# Designing a minibinder for RPC8

A phenylalanine near the start of the target chain sits among several hydrophobic side chains of the starting binder, while its backbone hydrogen-bonds to a binder loop. It belongs to DNA-directed RNA polymerase III subunit RPC8, from Oomycota.

Target: MFVLTRISDVIPVAPELFDADYTQVLIEEIDRKYANKVIADVGLCITLYDFVSIGDAFVHPSDGTSHSQVEFRLVVFRPFVGEVLKGRIVSCTEEHIRVSMDFVQDIIIPSYALQTPSYFDTAERLWVWKYSEGQEKFYMDLHEEIRFRVTNINFTRVTKTAKGIQATTTEATDKAEKEVSAGDMRQSLARRRSSSVDLSDNDPTPSAIHILGTIDEDGLGLSSWWTS

Starting minibinder, 85 residues: HKSGKVKITIEEVVFENMTFEEAMQLRDILKRIYKFIFKYLLKDEFDPEDIDKEDYEEFREAVKEYEEMFGGDPGEFLDAFIKRR

All structures and binding effects here come from calculation, not experiment. Each mutant edits the binder and is compared with the working design, the best so far.

## K2Q+F15L

Binder K2 has no steady partner, while loop residue F15 bonds to target F2's backbone and touches target V3, L4, Y49 and V75. What does K2Q+F15L do?

Prediction: Computed binding goes down, and no reliable pose emerges. Leucine may fill the aromatic ring's space poorly, but neither edit is tested alone.

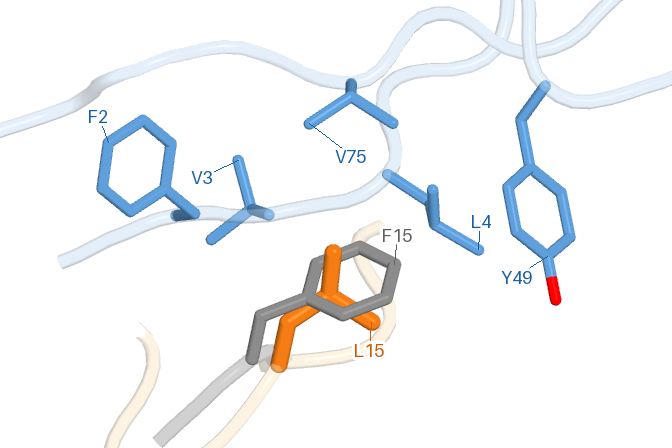
F15L by target F2, L4 and Y49, with the old side chain gray, the new orange and target residues blue. Here and below, any dashes link polar atoms that lie close in one sampled model; the discussion ignores those that don't recur across predictions.

## R27K

In the binder's first helix, R27 forms a salt bridge with target D31 and touches target T47. How does lysine compare?

Prediction: R27K is predicted to be tolerated, without displacing the working design. Both contacts persist, probably because lysine is also long and positive.

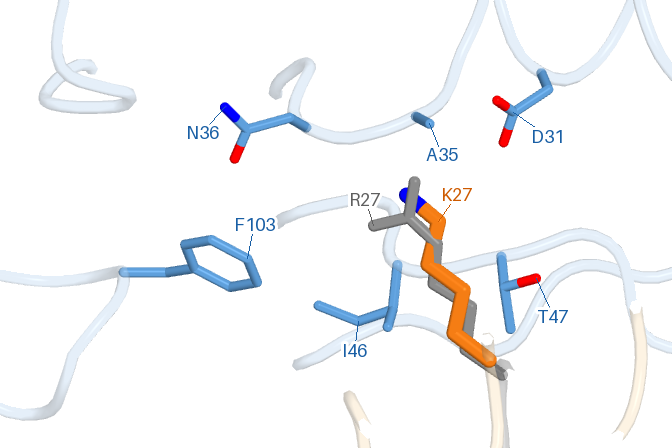
R27K near target D31 and T47.

## K5N+V6K+V14H

Binder loop residues K5, V6 and V14 respectively graze target S8, touch target D9 and touch target M1. What follows from replacing all three?

Prediction: Computed binding holds level, and the edits are set aside. Binder N5 grazes target S8 and Q69, K6 adds target Y34, and H14 moves to target V3. These loops seem to accept polar side chains.

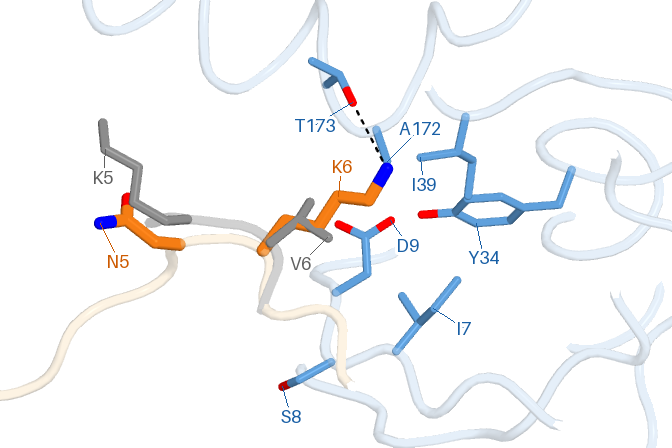
V6K and K5N near target S8, D9 and Y34.

## V6T

Binder V6 lies against target D9. What happens with threonine, similarly shaped but carrying a hydroxyl?

Prediction: The calculation is indifferent, so valine stays. Threonine hydrogen-bonds to target D9, perhaps only repaying the cost of displacing water.

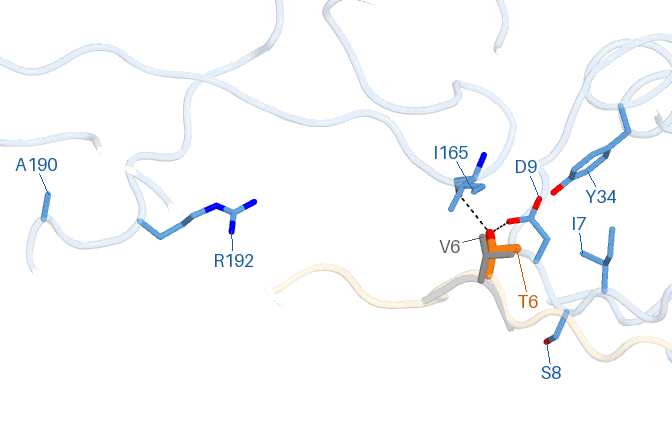
V6T beside target S8 and D9.

## K2L+K5G

Binder K2 lacks a lasting contact, and K5 only brushes target S8. Does removing these loop charges matter?

Prediction: The pair is predicted to be tolerated but is not kept. The pose shifts, yet both positions remain peripheral, which may explain the level result.

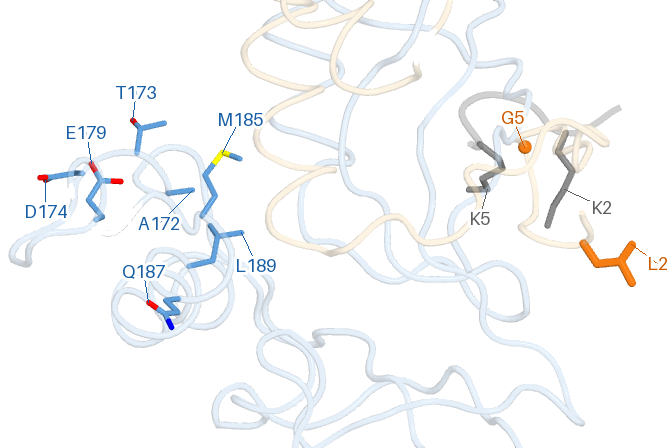
K5G and K2L with target residues including A172, D174 and M185.

## M18R+R27P+K31M

Binder loop residue M18 touches target F2, while helical R27 and K31 both pair with target D31. How does this mutant fare?

Prediction: It is strongly disfavored by the calculation and has no dependable pose. Proline may break the helix, and both charges facing target D31 disappear, but the blame cannot be assigned.

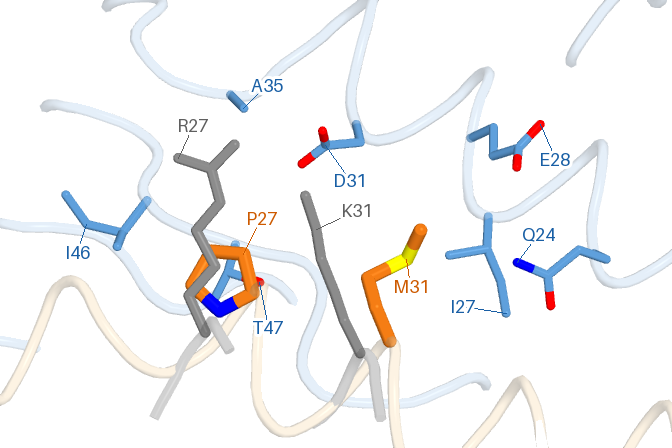
R27P and K31M, laid onto the earlier design's pose, near target D31 and T47.

## F38V

F38, in the binder's first helix, rests on target T23 and I27. What does a smaller hydrophobic residue do?

Prediction: F38V is predicted to be advantageous and enters the working design. Valine meets target D21 and Q24, and binder R27 gains a hydrogen bond to target N36. Less bulk may let the helix settle better.

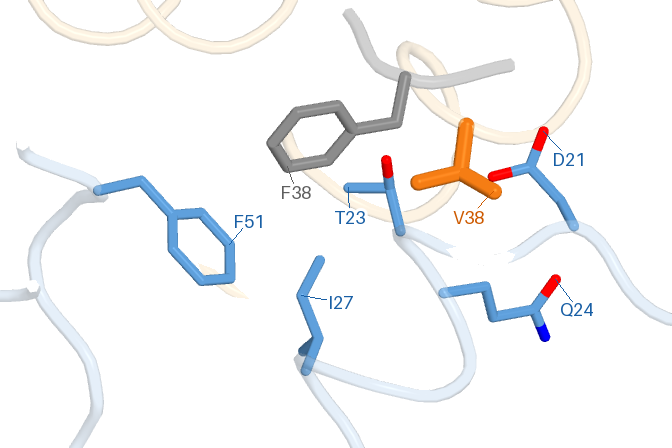
F38V among target D21, T23, Q24 and I27.

## T9E+Y34H+A80S

Binder strand residue T9 pairs with target R6's backbone. In the binder's helices, Y34 touches target I27 and A80 grazes target F51. What is the combined effect?

Prediction: Computed binding goes up, and all three edits carry forward. Binder E9 keeps the backbone bond, H34 touches target L48 and bonds to target Y49's backbone, and S80 brushes target D50. Glutamate may complement target R6's charge, though no edit is isolated.

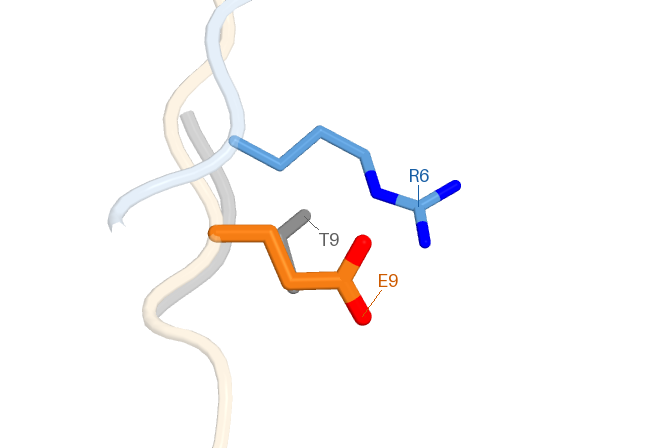
T9E opposite target R6.

## R27K in the new background

Binder R27 still touches target T47, now without its salt bridge. Does lysine behave differently here?

Prediction: Computed binding is essentially unchanged, and arginine remains. Lysine also touches target T47, suggesting that either long side chain serves.

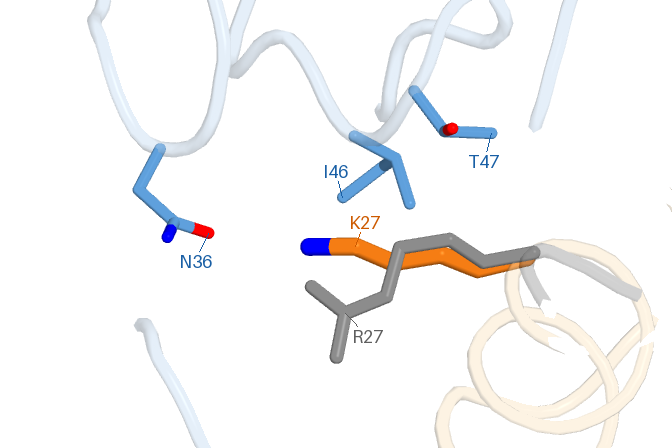
R27K near target N36, I46 and T47.

## M18E

Binder M18 leans on the ring of target F2. What if it becomes glutamate?

Prediction: M18E is computed to be unfavorable. The contact vanishes and the backbone pairing slips, with binder E12 replacing V13 opposite target L4. A carboxylate is probably a poor cover for an aromatic surface.

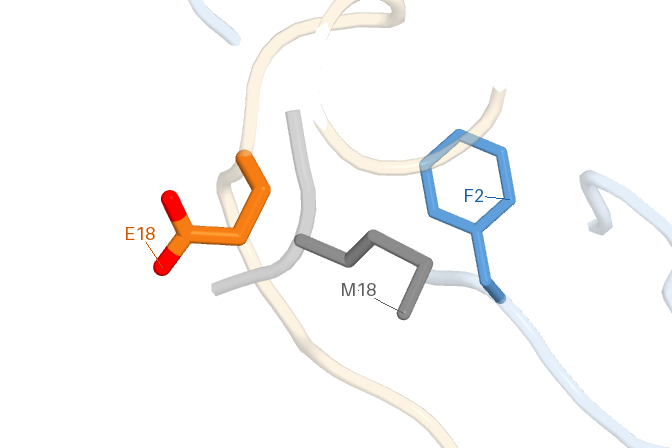
M18E beside target F2.

## F77M+R84A

In the binder's third helix, F77 touches target Y49 and D50, while R84 scarcely reaches target V52. What comes of F77M+R84A?

Prediction: The pair is favored by the calculation and joins the working design. Methionine keeps both contacts. Binder A84 lies along target F51, V52 and S53 and forms a backbone bond with target I54, while S80 bonds to target F51's backbone. Alanine may allow a closer approach, although methionine could also contribute.

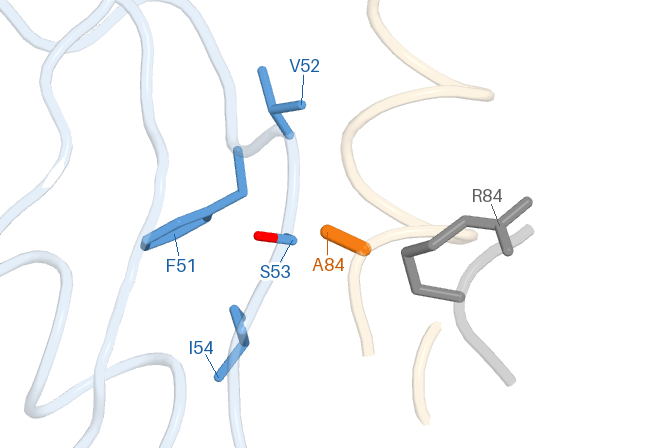
R84A along target F51, V52, S53 and I54.

## E9R+L42F

Binder E9 pairs with target R6's backbone, and helical L42 touches target T23. How do a charge reversal and a ring play out?

Prediction: They are predicted to be tolerated, and the working design stands. Binder R9 retains the backbone bond despite the nearby like charge, and F42 adds target I54. The effects may cancel, or both may be small.

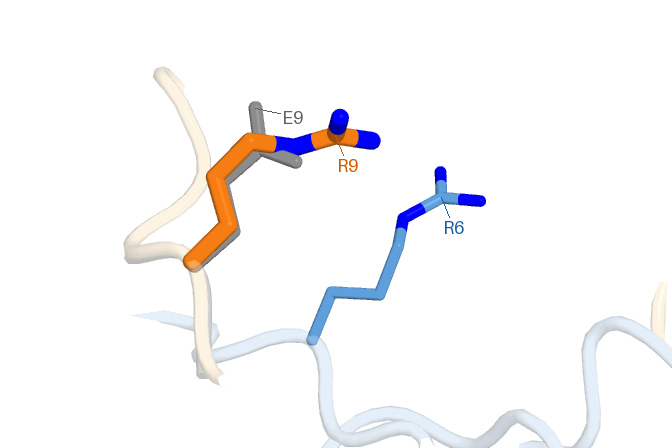
E9R opposite target R6.

## I8V+A23V+A84P

Binder strand residue I8 touches target I7, I39 and V42, helical A23 meets target F2, and A84 bonds to target I54. What do these nonpolar swaps do?

Prediction: Computed binding goes down sharply. The pose shifts, binder V8 loses target I39, and binder M18 and F20 leave target F2, though V23 still touches it. Binder P84 touches target I54 without the backbone bond. Proline's rigidity, crowding at position 23 and thinner packing at position 8 are all plausible causes.

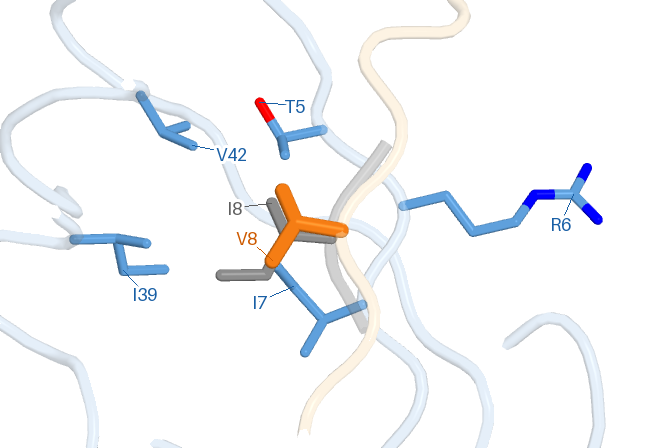
I8V near target I7, I39 and V42.

## V38Y+S80Y+R85Y

Binder V38 touches target D21 and Q24, S80 bonds to target F51, and terminal R85 skims target T23 and I54. How do three tyrosines fare?

Prediction: The mutant is predicted to be damaging. Binder Y38 hydrogen-bonds to target Q24, but Y80 loses serine's bond and Y85 remains marginal. The rings may be too bulky together.

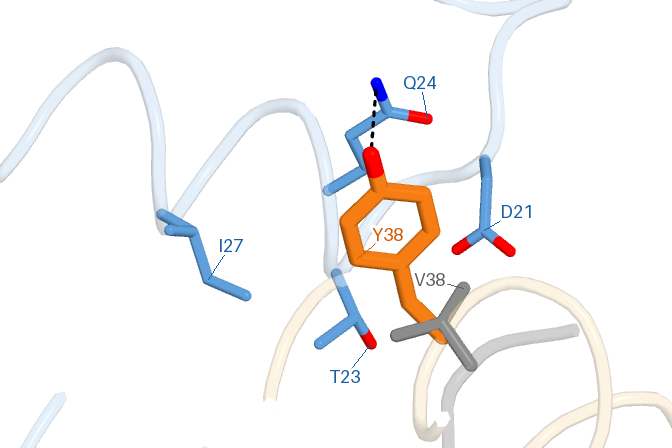
V38Y near target D21 and Q24.

## F81M

F81, in the binder's third helix, contacts target T23, I27, D50 and F51. What changes with methionine?

Prediction: Computed binding stays about the same, and phenylalanine is retained. Methionine keeps only target D50 and F51, suggesting that the ring's other contacts are dispensable.

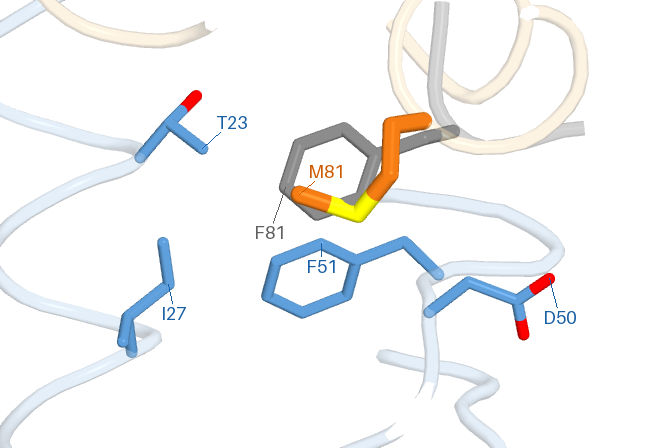
F81M among target T23, I27, D50 and F51.

## M77K

Binder M77 rests against target Y49 and D50. What does a positive charge bring?

Prediction: M77K is disfavored by the calculation. Lysine bonds to target Y49's backbone but loses the packing that methionine and phenylalanine both provide, so nonpolar contact probably matters more here.

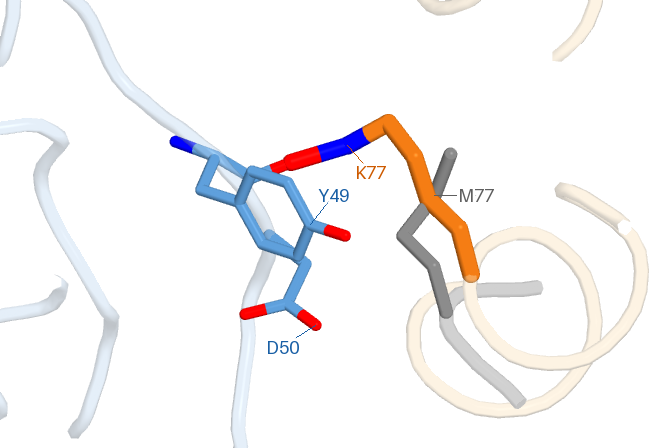
M77K beside target Y49 and D50.

## V6T+A84Y

Binder V6 touches target D9 and L199, while A84 lies along target F51 to I54. What results from editing both?

Prediction: The pair is computed to be unfavorable. Binder T6 bonds to target D9, while Y84 bonds to target I54's backbone but loses target F51 and V52. Since V6T alone is neutral in the earlier background, tyrosine's bulk is the likelier cause.

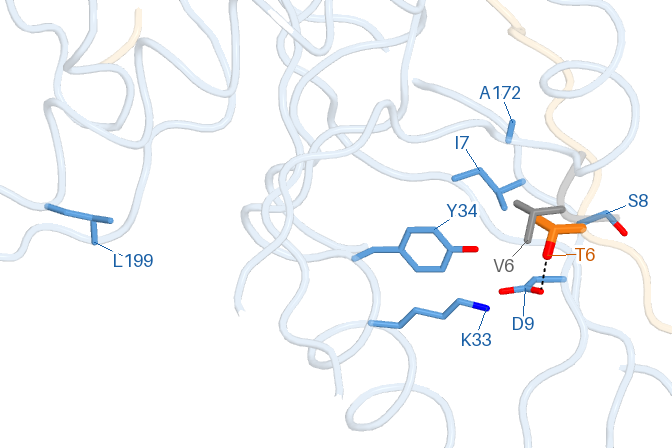
V6T near target D9 and L199.

## What this target wants

The best design carries T9E+Y34H+F38V+F77M+A80S+R84A and is predicted to bind far better than the start.

Final sequence: HKSGKVKIEIEEVVFENMTFEEAMQLRDILKRIHKFIVKYLLKDEFDPEDIDKEDYEEFREAVKEYEEMFGGDPGEMLDSFIKAR

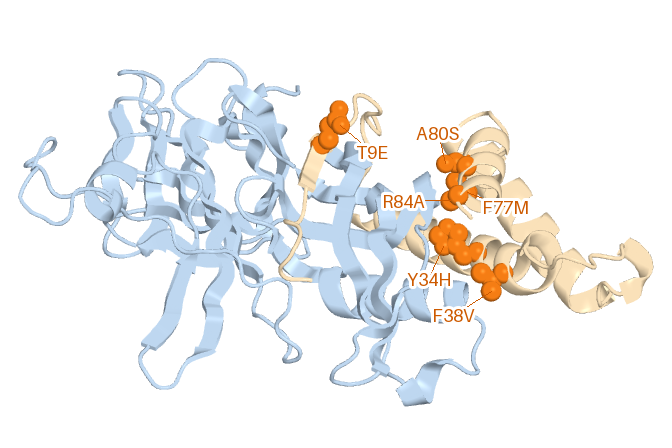
The final complex, with the target pale blue, the binder pale orange and changed side chains as orange spheres.

The predictions favor a binder whose residues 7 to 15 pair with the backbone of target F2 to S8, with hydrophobic binder F15, M18, F20 and A23 surrounding target F2. Along the binder's first helix, arginine or lysine serves at 27, H34 meets target Y49, and compact valine is preferred to phenylalanine at 38.

Against target Y49 to I54, the favored binder has nonpolar side chains at 77 and 81 and small ones at 80 and 84, though the evidence for the small ones comes from combined edits. The calculations argue against glutamate at 18 and lysine at 77 and, less directly, against helix prolines and tyrosines at close approaches. A new hydrogen bond alone is no assurance of better predicted binding, especially when it replaces packing.